# Recognising a DUF488 domain-containing protein with a nanobody: a case study in substitutions

The target is a bacterial DUF488 domain-containing protein, possibly one domain of a longer chain.

Target sequence: MKTSYYFSNRIREHGLNLVAVSNSYPRHLPWLKEARQYRKLCPGWSLVKGYKKHNISWPNYLEIYHEDILDKLDPETVYSDLGDNAIILCWEKPGKLCHRRLIADWLYDHLRIRVNEL

Starting nanobody: QVQLQESGGGLVQAGGSLRLSCTASGRTKYILTMGWFRQAPGKEREFVATVGWRQGVTDYADSVKGRFTISRDNAKNTVYLQMNSLKPEDTAVYYCAASFYLFERDAEYFAYWGQGTQVTVSS

This is the structural model for those sequences.
């Protein structure tokens, strides 16, 4: 299992298990035509809007994402739903702040499954 | 939303020992890593040691390996740094830090910081 972002050159092979965890994604891109959205991991709309409007700090974003999303999920069920070969995708480039790293650390914290950024 | 309180700094002779403590309070539920950084006068802040809060995985800067030991007491929300065989080069302000991320040495990814505690190692 890996993490990446929608515009990575490393996710453009055919037959990859691409999983979007943002509320929207660029469905028109050729390599994303077979991607699926996993809504259980998508952040709430108001959380994303509050962060983008600078009403919510990044530490507060992470706390709210934990409270509203991750705490309500069973990590083993999520891992099974995604599959061992999943590539978890969101918008932000590597090194930018994104909830996909929080998902990766959450899977390691609970299941000892290492989920690396491509 | 997280407060970090250091204690245990002071003056010690070279070859001596000190134990630093850092207690976390507030919204600590989602902290995954706690650790220590240090800053000597005129130098950049540097990584010293971290521990994974639930997993217990430790990481150390090369300059302190074998001399310093990081540990945790989850019941007290407290991390400790046992500093043995202290050298004058260990003189710095030591900062407790907390992160929402695992396996992190870069200060940029630590969201919360203590006020610092002075460690002075005399020759």
């Amino acid at each position: 299992m890996k993490t990446s972002y929608y515009f990575s050159n490393r996710i453009r092979e055919h037959g990859l298990n691409l999983v979007a965890v943002s509320n929207s994604y660029p469905r028109h891109l050729p390599w994303l035509k077979e991607a699926r959205q996993y809504r259980k991991l998508c952040p709430g709309w108001s959380l994303v809007k509050g962060y983008k409007k600078h009403n919510i700090s990044w530490p507060n974003y992470l706390e709210i994402y934990h409270e509203d999303i991750l705490d309500k999920l069973d990590p083993e069920t999520v891992y099974s739903d995604l599959g061992d070969n999943a590539i978890i995708l969101c918008w932000e480039k590597p090194g930018k702040l994104c909830h996909r790293r929080l998902i990766a650390d959450w899977l390691y914290d609970h299941l000892r499954i290492r989920v690396n950024e491509l | 939303q997280v407060q970090l309180q250091e204690s245990g700094g002071g003056l010690v002779q070279a070859g001596g020992s000190l134990r630093l403590s850092c207690t976390a309070s507030g919204r600590t539920k989602y902290i995954l890593t706690m650790g220590w950084f240090r800053q000597a006068p005129g130098k950049e802040r540097e990584f010293v040691a971290t521990v994974g809060w639930r997993q217990g995985v430790t990481d150390y800067a090369d300059s302190v390996k074998g001399r310093f030991t990081i540990s945790r007491d989850n019941a007290k929300n407290t991390v400790y740094l046992q500093m043995n065989s202290l050298k004058p080069e260990d003189t710095a302000v030591y900062y407790c830090a907390a992160s929402f991320y695992l396996f992190e040495r870069d200060a940029e990814y630590f969201a919360y910081w203590g006020q610092g505690t002075q460690v002075t190692v005399s020759s």

Nothing here was measured: the structures are computed, and each effect was obtained by comparing the interface scores a structure prediction model gave. Residues are numbered sequentially along each chain.

## Arg54 to Pro

Arg54 sits in the binder's CDR2 loop, where in the starting design its positive side chain formed a salt bridge with the target's Asp109, a helix residue. The substitution put proline there.

In the Arg54 to Pro variant, the bond with the target was predicted to be far weaker than in the starting design, which therefore stayed the best design so far. The model could not place Pro54 with confidence. A likely reason is that proline has no charge with which to answer Asp109.

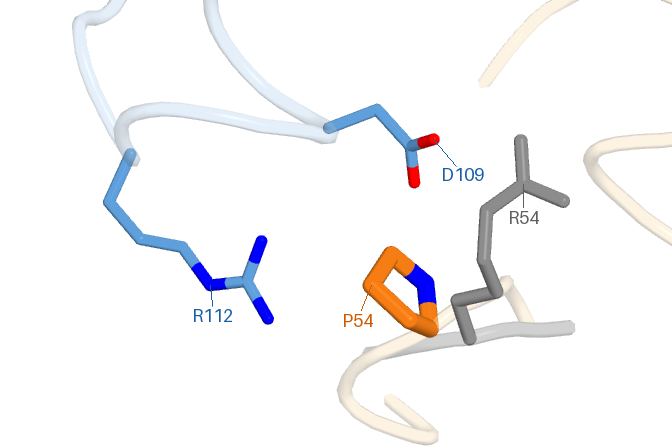
Arg54 to Pro, laid onto the earlier design's pose, with the old side chain in gray, the new one in orange and the target's Asp109 and Arg112 in blue. In every panel, a dashed line is a polar contact in that particular model; a bond that most other predictions lack is treated as absent in the text.

## Glu104 to Trp

Glu104, in the binder's CDR3, made a salt bridge with the target's Arg101. The substitution replaced this acid with the large, uncharged tryptophan.

Computed for Glu104 to Trp: weaker binding to the target. The starting design remained the reference. Trp104 only grazed the target's Arg101 and Asp105, and the backbone hydrogen bond from binder Leu102 to Arg101 disappeared, although binder Tyr101 gained packing against the target's Leu62. Losing the negative charge opposite Arg101 probably cost more than the added bulk returned.

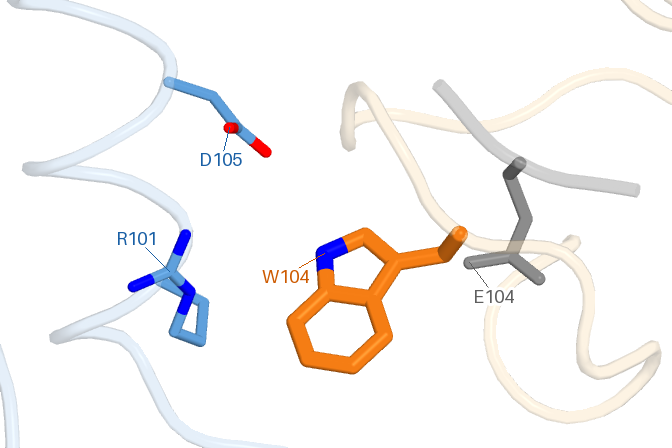
Glu104 to Trp, shown with the target's Arg101 and Asp105.

## Tyr30 to Gln

Tyr30, in CDR1, lay against a helical stretch of the target, packing on Glu63, His66, Glu67 and Asp71 and hydrogen-bonding to Asp71. Glutamine is also polar, but it is smaller and has no ring.

For binding to the target, Tyr30 to Gln was predicted to be severely harmful, and Tyr30 was kept. Gln30 had no reliable position in the model. The probable loss is the broad aromatic surface that had covered several target residues at once.

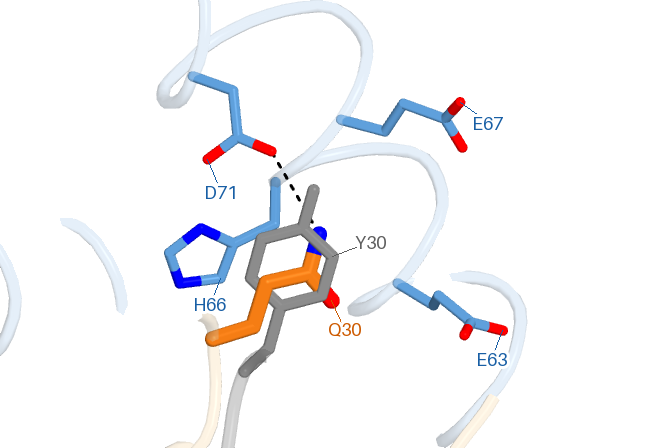
Tyr30 to Gln, shown with the target's Glu63, His66, Glu67 and Asp71.

## Phe103 to Leu

Phe103, in CDR3, packed on the target's Tyr108 and Arg114. Leucine keeps the hydrophobic character but gives up the aromatic ring.

Given Phe103 to Leu, the variant was expected to fall far short of the best design so far in binding the target, and that design was still the starting one. The predicted placement of Leu103 was too uncertain to read contacts from. Since leucine is itself greasy, the result suggests that hydrophobicity alone is not enough here, and that the ring matters beside Tyr108 and Arg114.

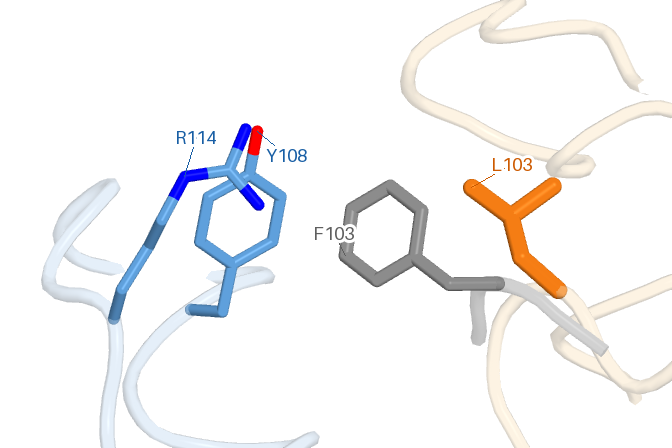
Phe103 to Leu, shown with the target's Tyr108 and Arg114.

## Arg54 to Lys with Tyr112 to His

Two substitutions were made together. In CDR2, Arg54, the salt-bridge partner of the target's Asp109, became lysine, which keeps the positive charge. In CDR3, Tyr112, which hydrogen-bonded to the target's Glu63, became histidine.

Scoring Arg54 to Lys with Tyr112 to His suggested much poorer binding to the target, so neither was carried forward. Neither new side chain could be positioned confidently. The pair does not reveal which change did the damage, and the retained charge at position 54 means that charge loss there cannot be the explanation.

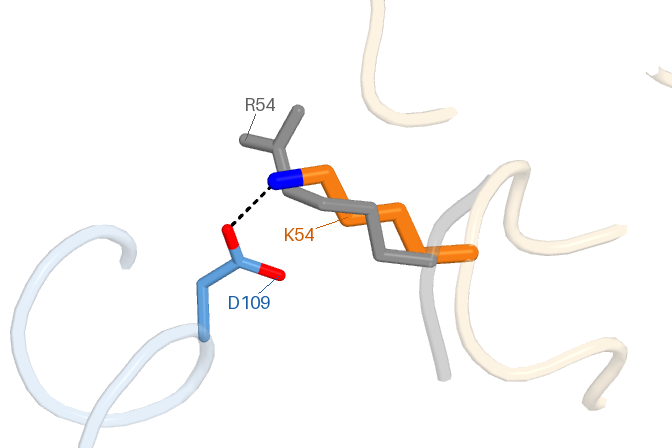
Arg54 to Lys, shown with the target's Asp109.

## Tyr30 to Phe with Tyr101 to Arg

This design again changed two residues. Tyr30 to Phe removed only the hydroxyl group from the CDR1 tyrosine that packed along the target's helix and hydrogen-bonded to Asp71. Tyr101 to Arg altered a CDR3 residue that hydrogen-bonded to the target's Trp58 and packed on its Arg101.

In the variant carrying both, the bond with the target was predicted to be far weaker than in the best design so far, and the starting residues were retained. Both new side chains lacked a dependable pose. One plausible contribution is repulsion between the new arginine and the target's Arg101, but the two effects cannot be separated.

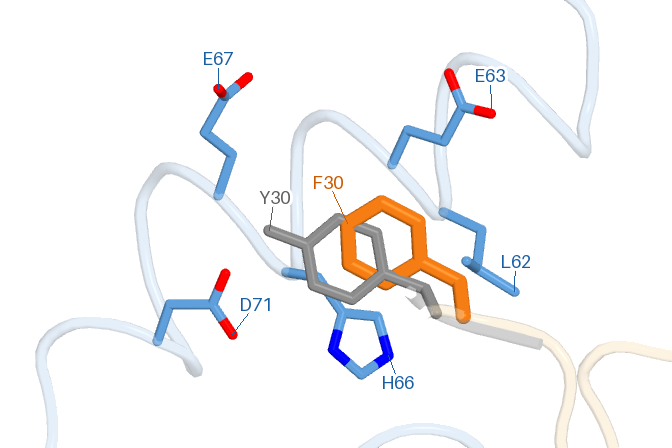
Tyr30 to Phe, shown with the target's Leu62, Glu63, His66, Glu67 and Asp71.

## Tyr112 to Asp

Here Tyr112 was changed alone. Its hydrogen bond to the target's Glu63 was at stake, and the replacement was a small, negatively charged aspartate.

Computed for Tyr112 to Asp: weaker binding to the target. Tyr112 stayed. Asp112 kept no lasting contact with the target, and binder Phe100 stopped packing on Glu63. New packing by binder Leu32 on Asp105 and by binder Glu104 on Arg101 did not make up the difference. An acid facing the acidic Glu63 is a likely source of the trouble.

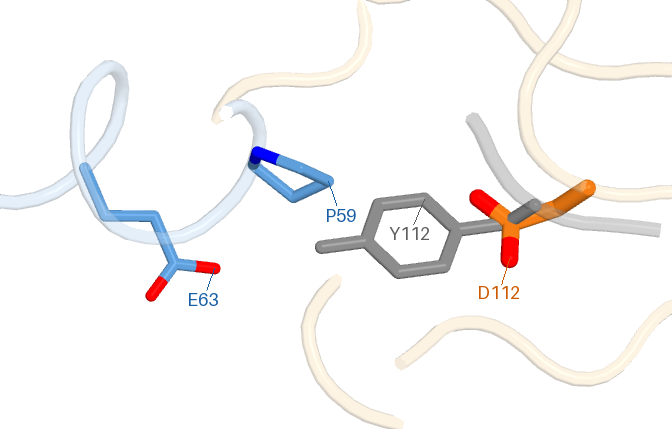
Tyr112 to Asp, shown with the target's Pro59 and Glu63.

## Tyr101 to Met

Tyr101 was now replaced on its own. The CDR3 tyrosine combined a hydrogen bond to the target's Trp58 with packing on Arg101; methionine offers a flexible, largely nonpolar chain.

For binding to the target, Tyr101 to Met was predicted to be harmful, and the starting design held its place. Met101 still packed on the target's Trp58, Leu97 and Arg101, so contact was not lacking. What went missing was the hydrogen bond to Trp58, which methionine's side chain is poorly suited to replace.

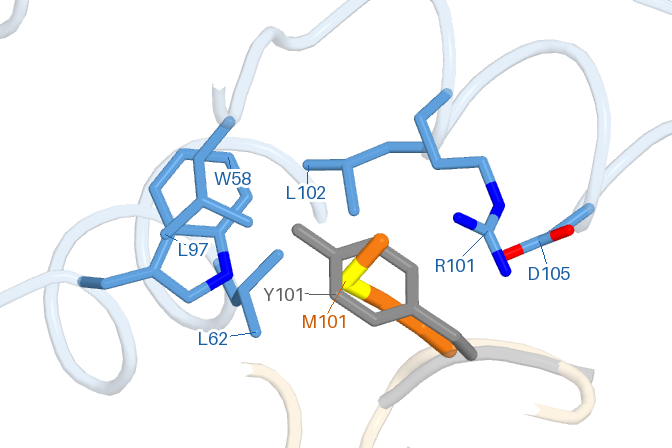
Tyr101 to Met, shown with the target's Trp58, Leu62, Leu97, Arg101, Leu102 and Asp105.

## Tyr30 to Asp

At position 30 in CDR1, the tyrosine that packed on Glu63, His66, Glu67 and Asp71 of the target gave way to aspartate, which is short and negatively charged.

Given Tyr30 to Asp, the variant was expected to fall short of the best design so far in binding the target, so Tyr30 was retained. Asp30 packed on and hydrogen-bonded to His66, but it also sat near Asp71, a like charge. Binder Arg27 exchanged its salt bridge with Glu63 for packing on Glu67, and binder Leu32 gained packing on Asp105. Repulsion from the target's acidic surface, together with the lost ring, probably explains the decline.

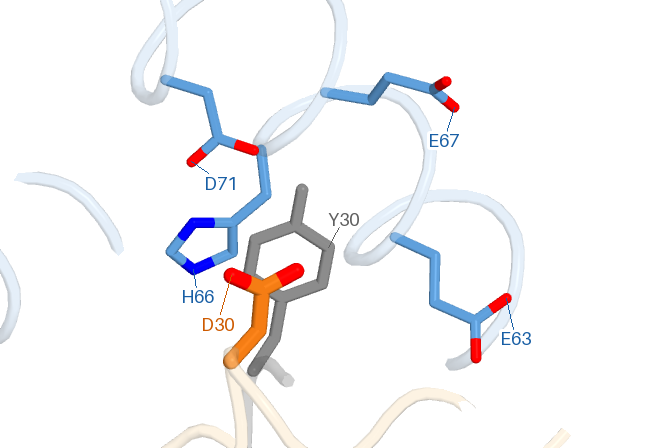
Tyr30 to Asp, shown with the target's Glu63, His66, Glu67 and Asp71.

## Leu32 to Lys with Gln55 to His

Two substitutions were combined. Leu32, in CDR1, made only slight contact with the target's Asp105 and Asp109, and became lysine. Gln55, in CDR2, packed on the target's Arg112, and became histidine.

Scoring Leu32 to Lys with Gln55 to His suggested better binding to the target. Both were carried forward in a new best design. Lys32 formed a salt bridge with Asp109, while His55 packed on Tyr108 as well as Arg112. Binder Arg54 lost its own salt bridge with Asp109. A positive charge beside two acids is a sensible gain, but this pair alone does not apportion the credit.

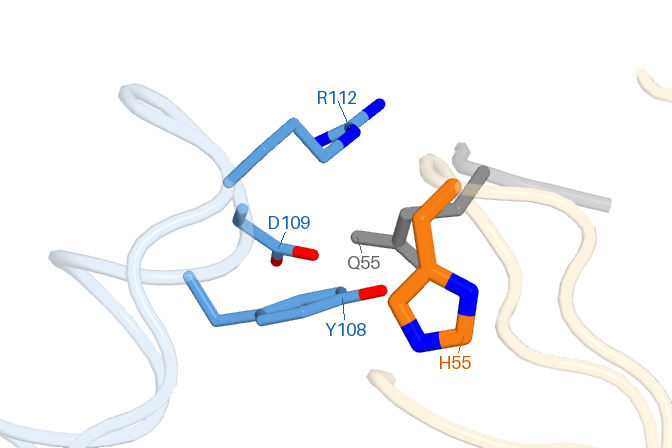
Gln55 to His, shown with the target's Tyr108, Asp109 and Arg112.

## Phe103 to Ser

In the new best design, Phe103 of CDR3 still packed on the target's Tyr108 and Arg114. Serine replaced it with a very small, polar side chain.

In the Phe103 to Ser variant, the bond with the target was predicted to be far weaker than in the best design so far, and phenylalanine was kept. The model gave no trustworthy location for Ser103. Serine has neither the ring nor the size to fill phenylalanine's place, which agrees with the earlier result for leucine.

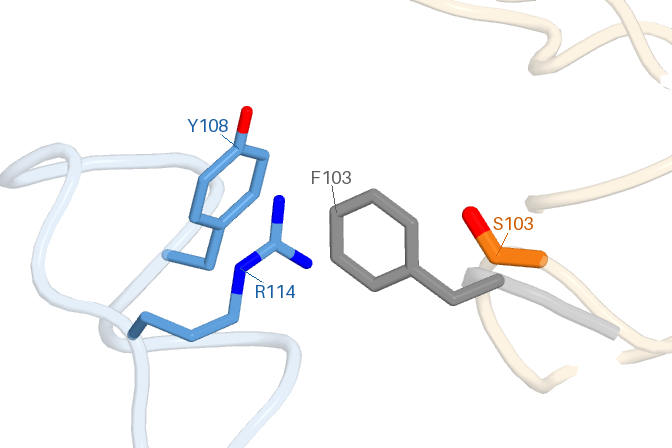
Phe103 to Ser, shown with the target's Tyr108 and Arg114.

## Lys32 to Gln

Lys32, recently introduced in CDR1, held a salt bridge with the target's Asp109. Glutamine is polar and fairly long, but uncharged.

Computed for Lys32 to Gln: weaker binding to the target. Lys32 stayed. Gln32 made only marginal contact with Asp109. Binder Arg54 recovered its salt bridge with that residue, binder Arg27 packed on Glu63 and binder Tyr109 on Gly95, yet binder Phe103 lost its packing on Arg114. The result supports a real contribution from the positive charge at position 32.

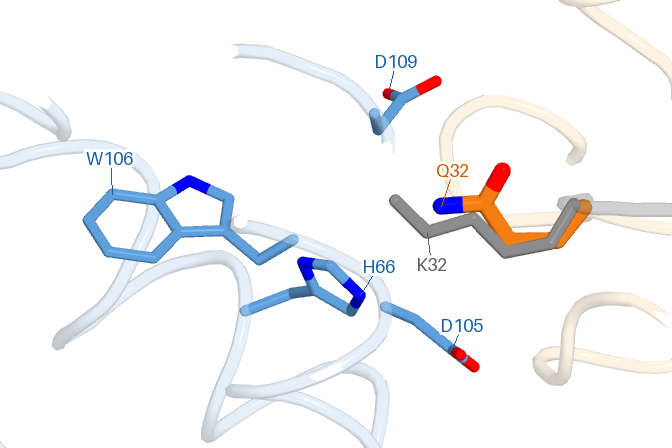
Lys32 to Gln, shown with the target's His66, Asp105, Trp106 and Asp109.

## Phe100 to Ala

Phe100, in CDR3, packed on the target's Pro59 and Leu62. Alanine leaves only a small nonpolar stub.

For binding to the target, Phe100 to Ala was predicted to be harmful, and Phe100 was retained. Ala100 still packed on Leu62 but no longer on Pro59, and binder Tyr101 lost its packing on the target's Leu102. Binder Arg27 gained packing on Glu63. The simplest inference is that the site rewards a larger hydrophobic surface than alanine can supply.

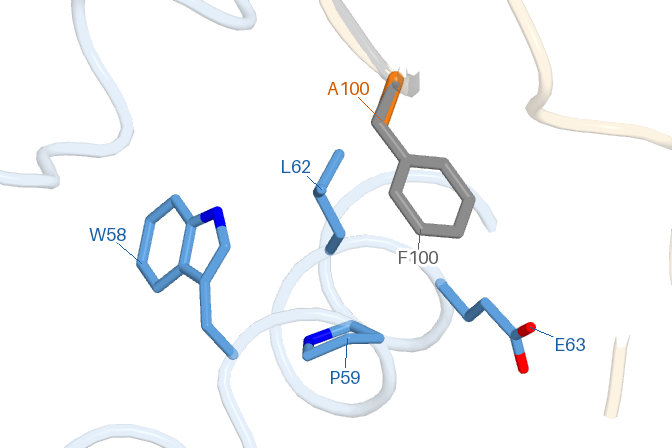
Phe100 to Ala, shown with the target's Trp58, Pro59, Leu62 and Glu63.

## Arg27 to His with Tyr101 to Glu

Two substitutions were again paired. Arg27, in CDR1, had a salt bridge with the target's Glu63, and became histidine. Tyr101, in CDR3, hydrogen-bonded to the target's Trp58 and packed on Leu97, Arg101 and Leu102, and became glutamate.

Given Arg27 to His with Tyr101 to Glu, the variant was expected to fall far short of the best design so far in binding the target, and both original residues were kept. Neither replacement had a well-defined pose. Glutamate lacks tyrosine's aromatic surface and histidine is less reliably charged than arginine, but the share of each is unknown.

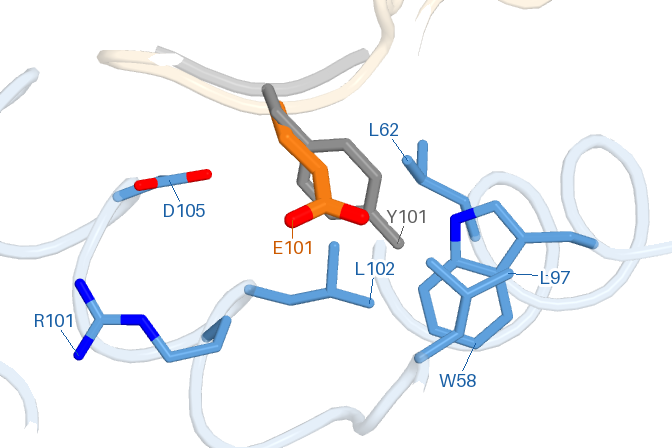
Tyr101 to Glu, shown with the target's Trp58, Leu62, Leu97, Arg101, Leu102 and Asp105.

## Tyr109 to Trp

Tyr109, in CDR3, used its side chain to hydrogen-bond to the backbone of the target's Gly95, in a loop. Tryptophan is also aromatic, but larger.

Scoring Tyr109 to Trp suggested better binding to the target, and Trp109 joined Lys32 and His55 in the best design so far. Trp109 packed on Gly95 and Leu97, and binder Glu104 added packing on Arg101. The larger aromatic surface against Leu97 probably outweighed the lost hydrogen bond.

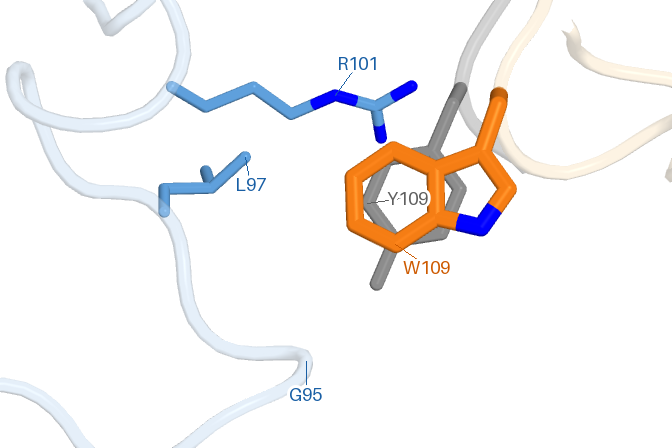
Tyr109 to Trp, shown with the target's Gly95, Leu97 and Arg101.

## Gly52 to Asn

Gly52, in CDR2, had no lasting contact with the target. Asparagine gave the position a small polar side chain.

In the Gly52 to Asn variant, the bond with the target was predicted to be stronger than in the best design so far, and Asn52 was carried forward. Asn52 did no more than brush the target's Tyr108. That contact is too slight to account for the gain, and the cause remains open.

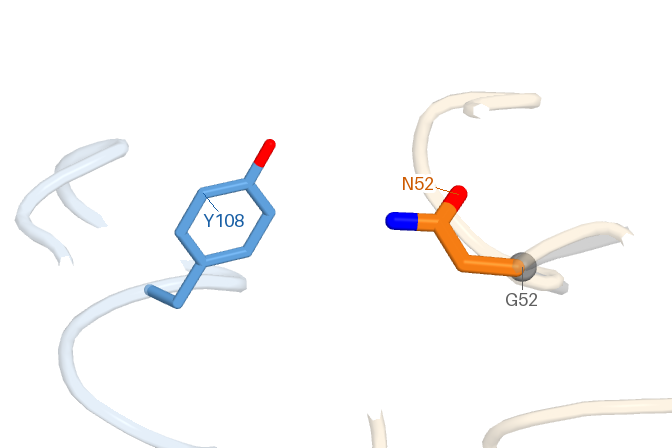
Gly52 to Asn, shown with the target's Tyr108.

## Glu104 to Tyr

Glu104, in CDR3, both packed on the target's Arg101 and formed a salt bridge with it. Tyrosine can offer a ring and a hydroxyl group, but no negative charge.

Computed for Glu104 to Tyr: weaker binding to the target. Glu104 was kept. Tyr104 hydrogen-bonded to Arg101, and binder Phe100 and Tyr101 picked up packing on Glu63 and on Leu62 and Leu97. Against this, binder Tyr101 lost its hydrogen bond to Trp58, and binder Leu102 its backbone hydrogen bond to Arg101. As with tryptophan, losing the acid opposite Arg101 is the likely cost.

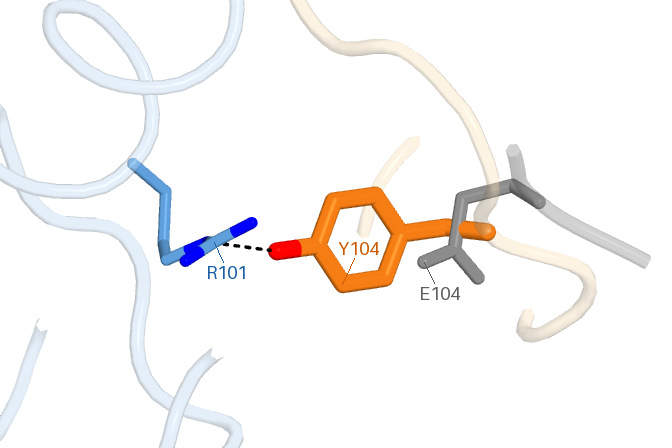
Glu104 to Tyr, shown with the target's Arg101.

## The final design

The overall best was the design completed by Gly52 to Asn. It also carries Leu32 to Lys, Gln55 to His and Tyr109 to Trp, and its predicted binding is far better than that of the starting design.

Final nanobody: QVQLQESGGGLVQAGGSLRLSCTASGRTKYIKTMGWFRQAPGKEREFVATVNWRHGVTDYADSVKGRFTISRDNAKNTVYLQMNSLKPEDTAVYYCAASFYLFERDAEWFAYWGQGTQVTVSS

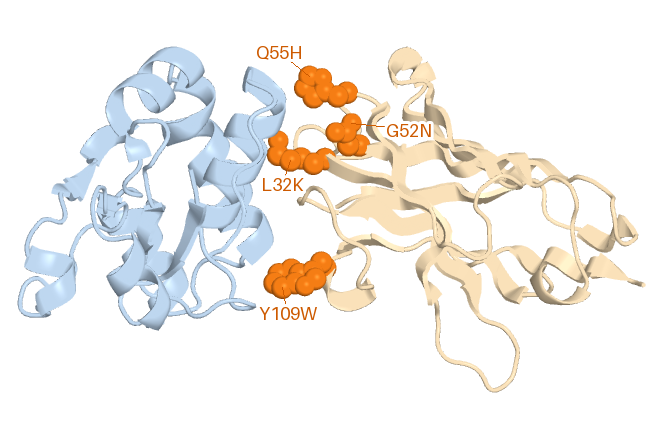
The whole final complex, with the target in pale blue, the binder in pale orange and the side chains that differ from the start as orange spheres.

## What this target wants from a binder

The predictions favor matching charge to charge. The target's helices present acids at Glu63, Asp71, Asp105 and Asp109, and the final binder answers with Arg27, Lys29 and Lys32. The case is clearest at position 32, where removing lysine's charge weakened predicted binding; Arg27 was tested only in a pair, and Lys29 not at all. At position 54, arginine is favored over proline, while lysine remains unresolved. Opposite the target's Arg101 the preference reverses: Glu104 did better than either aromatic replacement.

Aromatic side chains carry much of the rest. Tyr30 is favored along the acidic helix, Phe103 beside Tyr108 and Arg114, and Trp109 against Gly95 and Leu97. Phe100 is favored over alanine on Pro59 and Leu62. Tyr101 appears valuable for pairing a hydrogen bond to Trp58 with packing, since methionine kept only the packing. His55 arrived together with Lys32, so its own share is uncertain, and the benefit of Asn52 is unexplained.

The predictions advise against acids at positions 30 and 112, near Glu63 and Asp71, and against small or non-aromatic replacements at 30 and 103. They also caution against counting contacts alone: several weaker variants gained new ones while losing a well-matched charge, ring or hydrogen bond.